# An antibody Fv at the surface of PemK

The starting design is an antibody Fv that lies across strands, a loop and a helix of its target, the growth inhibitor PemK from the Rhizobium/Agrobacterium group. All structures and outcomes here are computed predictions, untested by experiment.

Target sequence: MNYPDPVPGLVIRFDYLWDIDHQKGLSTSNKERPCAIVLYTKATNKTLVVPISHSYPEPGQEDYSLEIPPEICAEICLDNDRNWVRVSEVNEFEWPSPELRPRPEDPSRVDYGMVPEAFFLEIRKRLADAVAQHRLGRTKR

Starting design: VH: QVQLVQSGAEVKKPGSSVKVSCKASGYTFTDYYISWVRQAPGQGLEWIGGIDPKSGETNYNAKFQGRVTITVDKSTTTAYMELSSLRSEDTAVYFCARGYPSNHPLAMGVWGQGTTVTVSS VL: DIQMTQSPSSLSASVGDRVTITCKASQSIGSNLAWYQQKPGKAPKFLIYAAFFRGSGVPDRFSGSGSGTDFTLTISSLQPEDFATYFCQQYNTYPLTFGQGTKLEIK

Predicted complex (target, then binder):
């Protein structure tokens, strides 16, 4: 498997473990999903990702989900469905990891593409708000 | 209550060695990287090196050219930094610092109070 | 080694002012940047990590921005207790390196 360089803004296919499932004692999920890299530290290979989901945010949770505009979904080769970044939790791991998964459409790759800078800055802002409110869930893989 | 408490001030002659201790409390010692940073009078901050207490692996700033040894004692939750072949330009305040949050181990979220080392000829 | 260059070296400002301090890395560090505040005779105090996250207990008048090589610390409304020297620090690669500091003086 030929892994790309991990860069903030890169969307990868990843076996993301939701915070609620981790709290229940699960160590894996049944689904791979797109995740955006929000941080990579070269000295330690530490990588942080946020999950992308088709699930519409629950009422009162809209501030913790950021809809990806359709033109960005097309640009980064996501599907035609609506997609949201959940900015209330991260998975953390060392790059590369066993949780990286080949794309079904292109099994030689684990990556979809880069979110545009303006959208990535909004992700960062929402994560910073979540941290300031003590509402960022962290799951170590 | 997370704390890093360092040993007291030292006055040393050139050519000697100094060993500064950093007693950690209030957290799981092996979960967080420990860095050592110094500050000469009126100067900025300079990273000396650090250690992962779980593995014992160290990273050193090449500027100290094998004069520095960083160690930990897990049983006393204490980190140590030893600097040998002291010169007058090693006069500085020496800090230990712990990573924070745990997923940013090289950001220095918690600092010891500092240890003044004076090297006088 | 990655050099961190701060601007300005010092500045004077009044209580209530918006203050901006910049930090430039000699090569890309992604968002692996921290900011510290240091008062004379004291250990540095952690302010910002990952370029934009505030540390616990840090007032919300402090904010960080930037990625790659160009970073900014902003104090939105300067308070008397903010008189200090500010340092940036990269943690993308070893050795960890600090900017030379920015001394903020109250007019």
């Amino acid at each position: 498997m030929n892994y790309p360089d991990p860069v903030p803004g890169l969307v990868i296919r990843f076996d993301y473990l939701w915070d609620i499932d981790h709290q229940k004692g699960l160590s894996t999920s049944n689904k791979e999903r797109p995740c955006a890299i929000v941080l990579y530290t070269k000295a330690t290979n530490k990588t942080l990702v946020v999950p992308i989901s088709h699930s519409y945010p629950e009422p009162g949770q809209e501030d913790y989900s950021l809809e990806i505009p359709p033109e960005i979904c097309a640009e980064i080769c996501l599907d035609n469905d609506r997609n949201w970044v959940r900015v209330s939790e991260v998975n953390e791991f060392e790059w590369p990891s066993p949780e990286l998964r080949p794309r079904p459409e292109d099994p030689s790759r684990v990556d979809y593409g880069m979110v545009p800078e303006a959208f990535f800055l909004e992700i960062r802002k929402r994560l910073a708000d979540a941290v300031a409110q003590h509402r960022l869930g962290r799951t170590k893989r | 209550q997370v704390q890093l408490v360092q040993s007291g001030a030292e006055v040393k002659k050139p050519g000697s060695s100094v060993k500064v201790s950093c007693k950690a409390s209030g957290y799981t010692f092996t979960d967080y990287y420990i860095s050592w940073v110094r500050q000469a009078p009126g100067q900025g901050l300079e990273w000396i090196g650090g250690i992962d207490p779980k593995s014992g692996e160290t990273n050193y700033n090449a500027k100290f050219q094998g004069r520095v040894t960083i160690t930990v004692d897990k049983s006393t939750t204490t980190a140590y930094m030893e600097l040998s072949s002291l010169r007058s330009e090693d006069t500085a305040v020496y800090f230990c610092a712990r990573g924070y949050p745990s997923n940013h181990p090289l950001a220095m979220g918690v600092w010891g109070q500092g240890t003044t080392v004076t090297v006088s000829s | 080694d990655i050099q961190m260059t701060q601007s300005p070296s010092s500045l004077s400002a009044s209580v209530g002012d918006r203050v901006t301090i910049t930090c430039k890395a000699s090569q890309s560090i992604g968002s692996n940047l921290a900011w510290y505040q240091q008062k004379p005779g004291k250990a540095p105090k952690f302010l910002i990590y990952a370029a934009f996250f505030r540390g616990s207990g840090v007032p919300d008048r402090f904010s960080g921005s930037g990625s790659g090589t160009d970073f900014t610390l902003t104090i939105s409304s300067l308070q008397p207790e903010d008189f200090a020297t500010y340092f940036c620090q990269q943690y993308n690669t070893y050795p960890l390196t600090f900017g030379q500091g920015t001394k903020l003086e109250i007019k």

HC and LC mark the binder's heavy and light chains. Numbering is sequential along each chain and follows no antibody scheme.

CDR-H3 faces the strands and loop: HC S102 hydrogen-bonds to target R138, and HC N103 through L106 rest against target L39, T44, K46, L48, E92 and R138. LC N32 in CDR-L1 and LC N92 in CDR-L3 hydrogen-bond to the target stretch from Y40 to A43. In CDR-L2, LC F52 and F53 lie on the helix around target A128. Each variant is compared with the template, the best design up to that point.

## CDR-H3 and the helix side of CDR-L2

HC N103D with LC N32Y/F52D/Y91N ranks far worse than the starting design. No reliable pose emerges, so only the old contacts offer clues. The mutations replace the amide that hydrogen-bonds to target Y40 and T41, and put charges where HC N103 and LC F52 fit against partly nonpolar surfaces. Any of these could contribute, as could losing the LC Y91 ring near target T41.

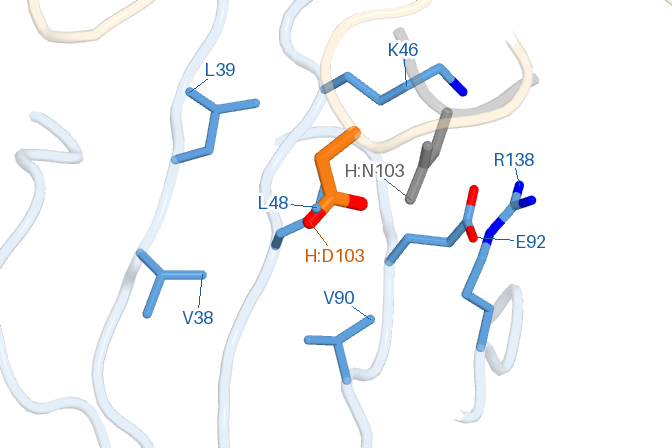
HC N103D laid onto the template's pose near target L48, E92 and R138, with the old side chain gray, the new one orange and the target residues blue. Only one of the repeated predictions is pictured each time, with dashes for its possible hydrogen bonds; the text goes by what most predictions agree on, which may be fewer bonds.

With LC R54F alone, predicted binding is much weaker. The arginine only grazes target A132, and the phenylalanine finds no lasting contact. Across the interface, HC S102 loses its hydrogen bond to target R138 and HC P105 leaves target K46. The effect may be indirect, since the local contacts do not explain its size.

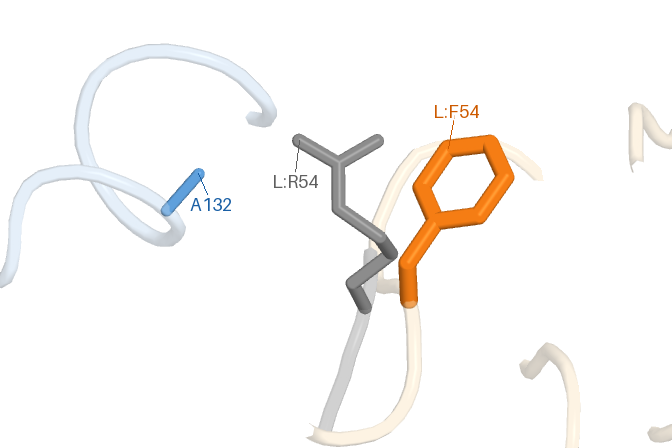
LC R54F beside target A132.

HC N103Y with LC N32S/F52Q/F53L is predicted to impair binding severely, and the variant cannot be placed with confidence. Serine may be too short to keep the hydrogen bonds of LC N32, while glutamine lacks the flat nonpolar face that LC F52 offers the helix. The four effects cannot be separated, and the starting design remains the template.

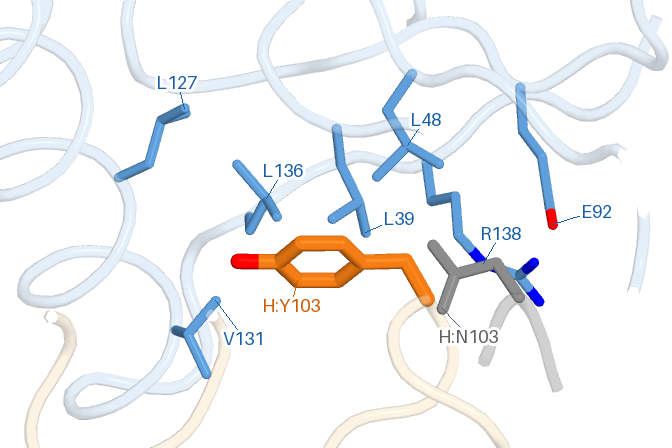
HC N103Y with target L39, L48, E92 and R138 among the surrounding residues.

## The light chain around target L39 and Y40

LC A50F ranks far better and becomes the template. Alanine scarcely reaches target L39, whereas the phenyl ring packs against it, and LC F53 now meets the same leucine. HC H104 gives up its contact with target L39, and HC P105 its contact with target K46. Fuller burial of the leucine by the light chain plausibly accounts for the gain in this setting.

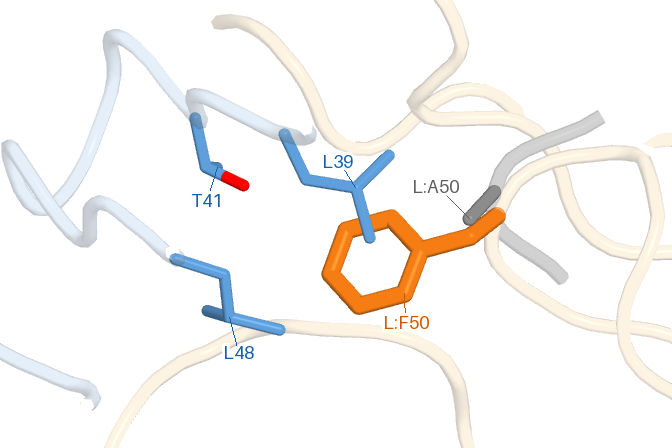
LC A50F with target L39, T41 and L48.

LC F53L leaves predicted binding about the same and is not kept. Leucine holds on to target A128 and V131 but loses L39 and L127, while LC F52 picks up target L127. A smaller hydrophobic side chain seems sufficient here, perhaps because its neighbor compensates.

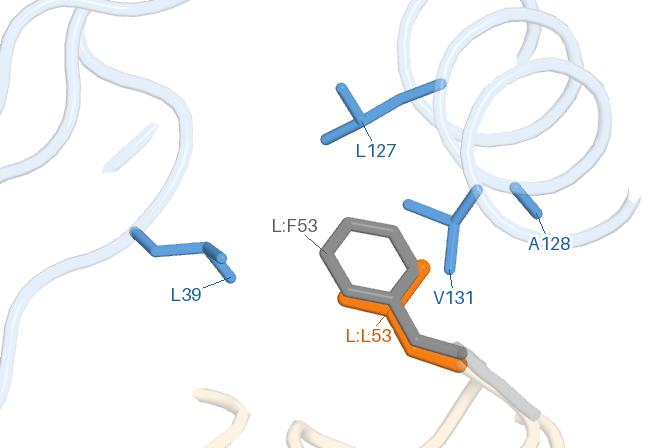
LC F53L with target L39, L127, A128 and V131.

LC G30L also ranks level with the template, which stays as it is. Glycine has no persistent partner, whereas leucine rests on target Y40, and HC N103 gains a hydrogen bond to target K140. Extra contacts do not necessarily bring stronger predicted binding.

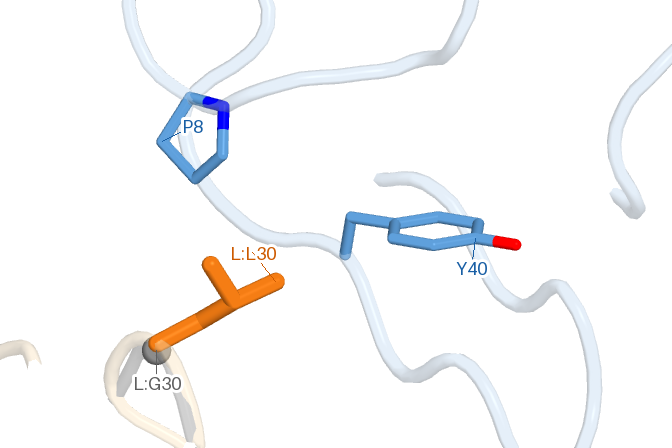
LC G30L beside target P8 and Y40.

For LC S31V/Y49N/F52L/Y94K, predicted binding is far weaker, and the pose is uncertain. Three aromatic rings disappear together: LC F52 from target R124 and A128, LC Y94 from target A43, and LC Y49 from the fringe of target V131. LC S31 has only glancing contacts in the template. Lost packing is a reasonable explanation, though no single mutation can be blamed.

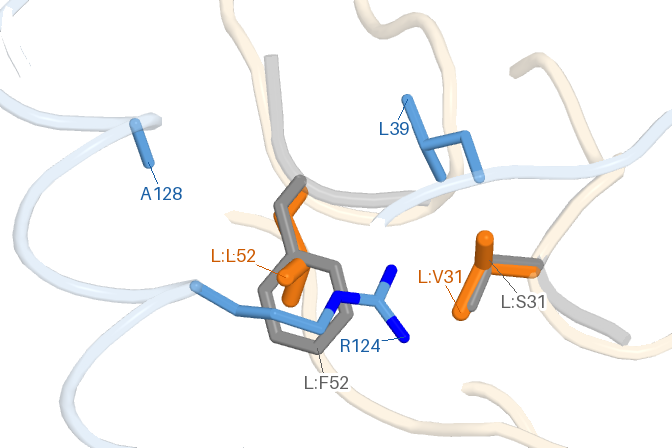
LC S31V/F52L laid onto the template's pose near target L39, R124 and A128.

## The K42 loop, the strands and the L39 patch

HC P53V/H104A with LC F53L/N92D makes no appreciable difference to the ranking. LC D92 retains hydrogen bonds to the backbone of target K42 and A43 and adds a salt bridge to K42. HC A104 no longer reaches target K46, but HC P105 does, and HC S102 hydrogen-bonds to target E92. HC V53 stays clear of the target, and LC L53 again covers less than phenylalanine. Gains and losses may cancel, and the template is unchanged.

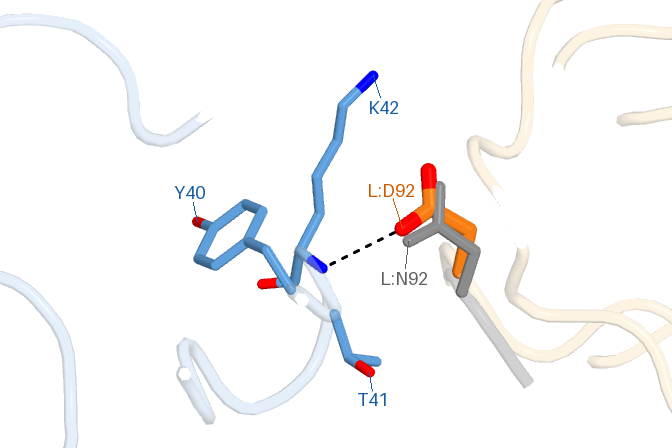
LC N92D with target Y40, T41 and K42.

HC P101D/N103Q with LC G30L/F53L is predicted to improve binding, and all four mutations are carried forward. HC D101 turns a packing contact with target R138 into a salt bridge. HC N103 only brushes the target in the template, but glutamine, one methylene longer, hydrogen-bonds to the backbone of target T47 and lies against E92.

LC L30 covers target P8 and Y40, and LC L53 keeps target A128 and V131. HC P105 regains target K46, while LC F50 extends to target V38. Each LC mutation is neutral alone, which suggests that the HC pair matters, although the four may act together.

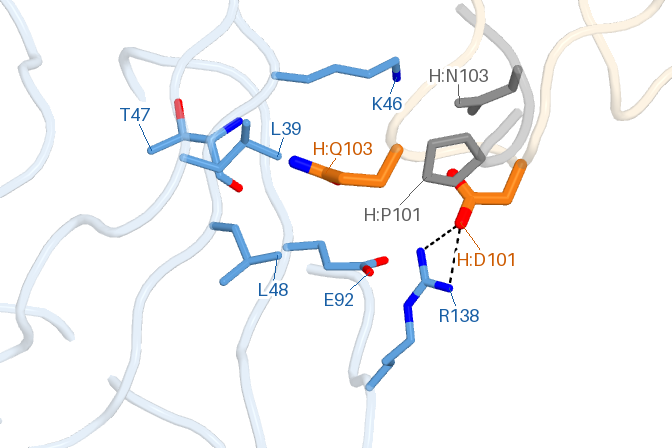
HC P101D/N103Q near target T47, E92 and R138, with the old binder laid onto the new pose.

LC F50R ranks far worse than this new template and yields no dependable pose. The phenyl ring it replaces sits on target V38 and L39. These nonpolar side chains offer a guanidinium group nothing in exchange for the water it would shed, which is a likely source of the penalty.

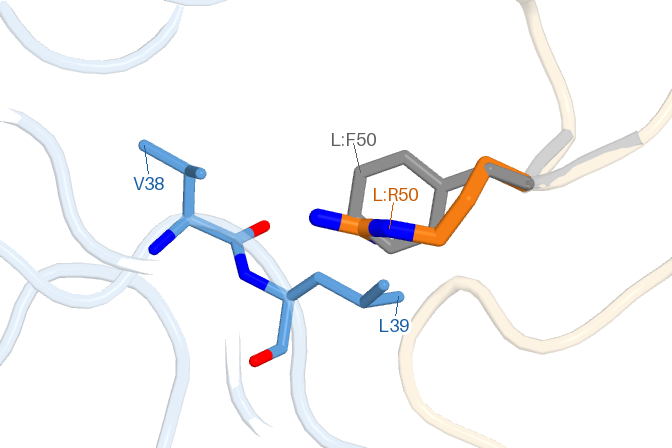
LC F50R laid onto the template's pose beside target V38 and L39.

With LC F50A/N92D, predicted binding is stronger, and the pair enters the template. The restored alanine now packs on target L39, joined by LC F52. LC D92 makes the same hydrogen bonds to the target backbone as asparagine, with no salt bridge this time, and LC T93 loses contact with target K42.

These contacts do not readily explain the gain, and neither mutation is tested alone on this template. Given the earlier benefit of LC A50F, the value of a large residue here appears to depend on its surroundings, possibly on whether another side chain can cover target L39.

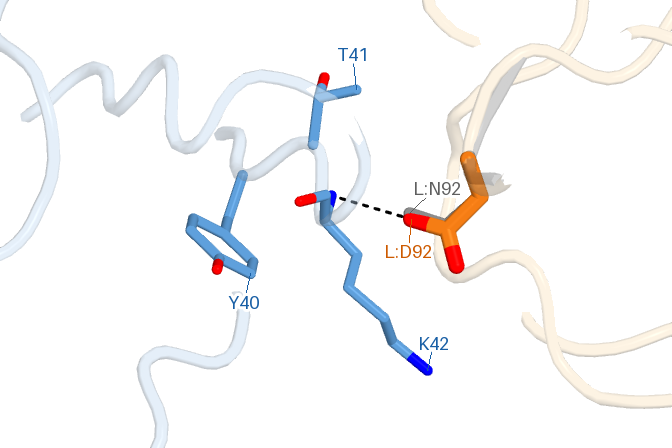
LC N92D beside target Y40, T41 and K42.

HC S102W/Q103D/P105S with LC Y91W is predicted to impair binding greatly. The pose shifts, with HC W102 lying on target V131, L136 and R138, and LC W91 on target T41. Lost are the hydrogen bonds from HC S102 to target K46 and from HC Q103 to target T47, along with the packing of HC P105 on target K46 and LC F52 on target L39. HC D103 ends up against the nonpolar target L48. The added bulk seems to displace a better-matched arrangement.

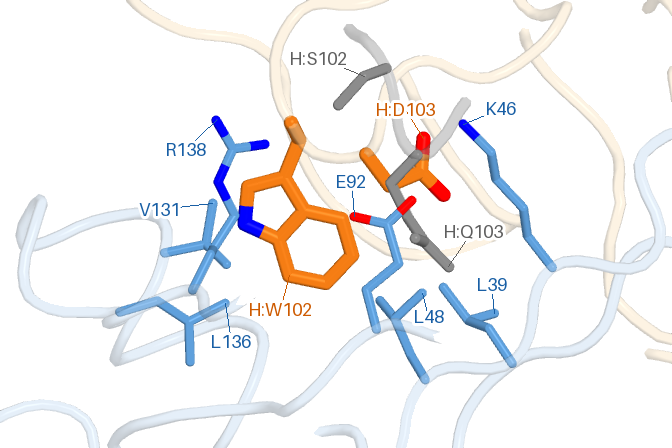
HC S102W/Q103D with target K46, L48, V131, L136 and R138.

## CDR-L1 beside target P8

LC L30D ranks about the same as the template and is not adopted. Aspartate keeps the contact with target P8 but loses Y40. Nearby, LC D92 forms a salt bridge with target K42, and both it and LC T93 pack on that lysine, which may offset the loss.

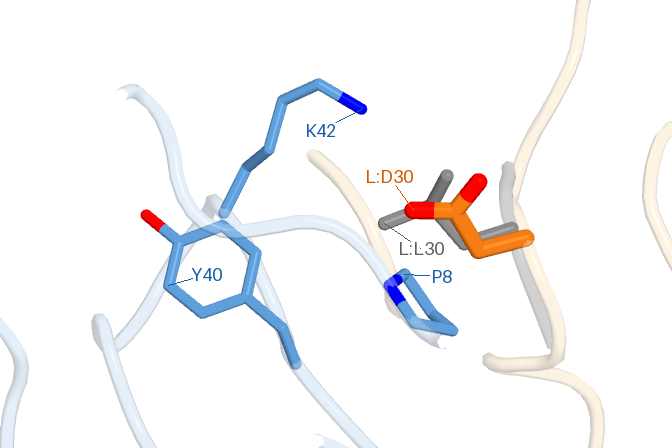
LC L30D with target P8, Y40 and K42.

Predicted binding is likewise little changed by LC L30V, so leucine stays. The shorter valine reaches only target P8, while LC F52 gains target L127 and LC Y91 settles on target T41. Glycine, aspartate and valine each rank level with leucine in direct comparisons, suggesting a tolerant position.

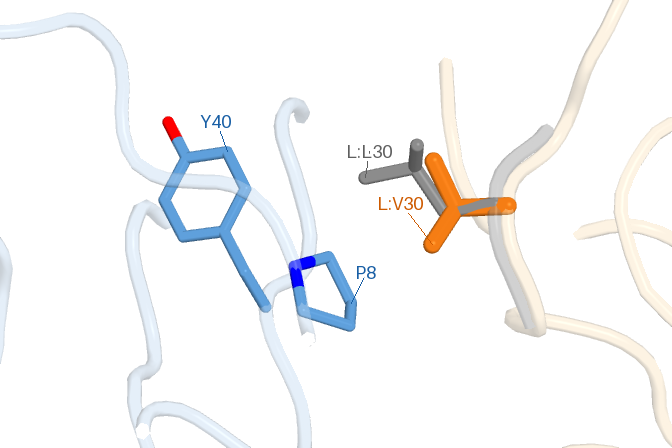
LC L30V beside target P8 and Y40.

## The helix, the loop backbone and target R138

LC F52Q/D92I makes predicted binding much weaker, with no trustworthy pose. In the template, LC F52 spans target L39, R124 and A128, bridging strand and helix, and glutamine is probably a poor substitute for that ring. Isoleucine at LC 92 could keep a main-chain hydrogen bond, but its side chain can make none. Either mutation or both could be responsible.

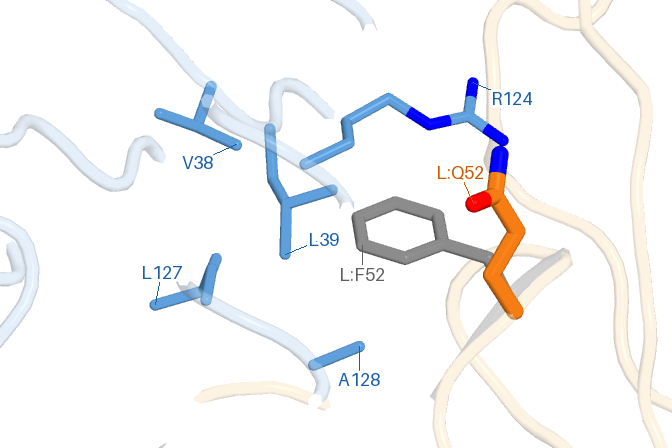
LC F52Q laid onto the template's pose near target L39, R124 and A128.

HC D101W/S102Y with LC R54F/D92N ranks worse. HC W101 trades the salt bridge for packing on target L48 and R138. HC Y102 lies on target E92 and K140, without the former backbone hydrogen bond to K46, and HC K54 comes close to the like charge of target K140. LC N92 preserves the loop hydrogen bonds, and LC F54 remains as marginal a contact as arginine. Poorer electrostatics may outweigh new packing by LC L53 and T93, though LC R54F, damaging by itself earlier, may also contribute.

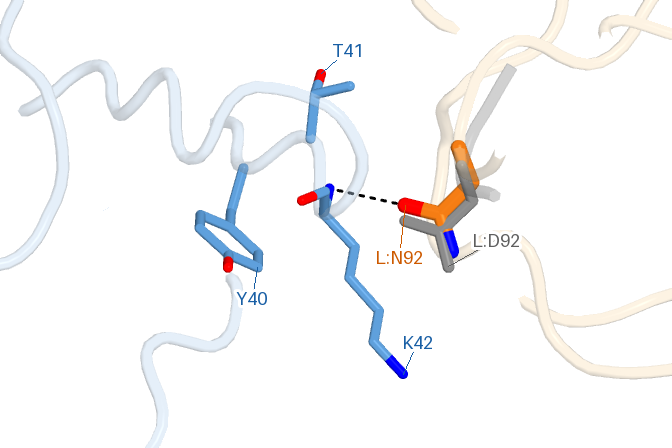
LC D92N with target Y40, T41 and K42.

## The interface as a whole

The best design is the template reached with LC F50A/N92D. It differs from the start by HC P101D/N103Q and LC G30L/F53L/N92D, ranks far better, and has a confidently predicted interface.

Final design: VH: QVQLVQSGAEVKKPGSSVKVSCKASGYTFTDYYISWVRQAPGQGLEWIGGIDPKSGETNYNAKFQGRVTITVDKSTTTAYMELSSLRSEDTAVYFCARGYDSQHPLAMGVWGQGTTVTVSS VL: DIQMTQSPSSLSASVGDRVTITCKASQSILSNLAWYQQKPGKAPKFLIYAAFLRGSGVPDRFSGSGSGTDFTLTISSLQPEDFATYFCQQYDTYPLTFGQGTKLEIK

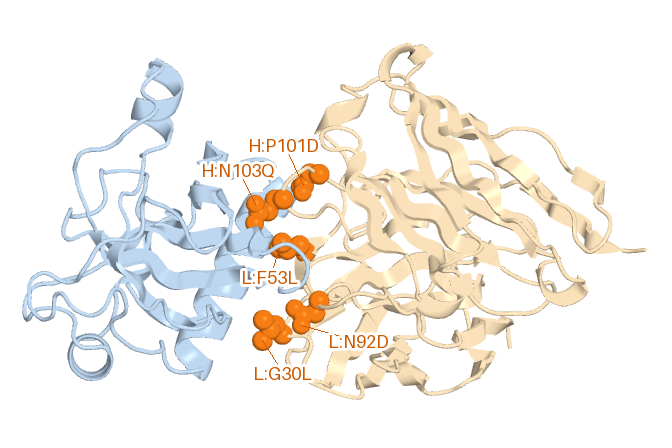
The final complex, with the target pale blue, the binder pale orange and the side chains that differ from the start as orange spheres.

The predictions favor a binder that meets PemK with a nonpolar patch flanked by polar contacts. Over target L39 and the helix, they favor phenylalanine at LC 52, leucine or phenylalanine at LC 53, and alanine or phenylalanine at LC 50 according to context. Along target Y40 to A43, they favor hydrogen-bonding residues, asparagine at LC 32 and aspartate or asparagine at LC 92, with LC Y94 packed alongside. On the strands, the preferred combination is aspartate at HC 101 facing target R138, a small serine at HC 102, and glutamine at HC 103 reaching the backbone of target T47. LC 30 accepts varied side chains.

The clearest things to avoid, each predicted from a single mutation, are arginine at LC 50 and phenylalanine at LC 54. The predictions also disfavor replacing LC F52 or LC N32 and crowding HC 101 to 103 with aromatic rings, though that evidence comes only from variants with several mutations.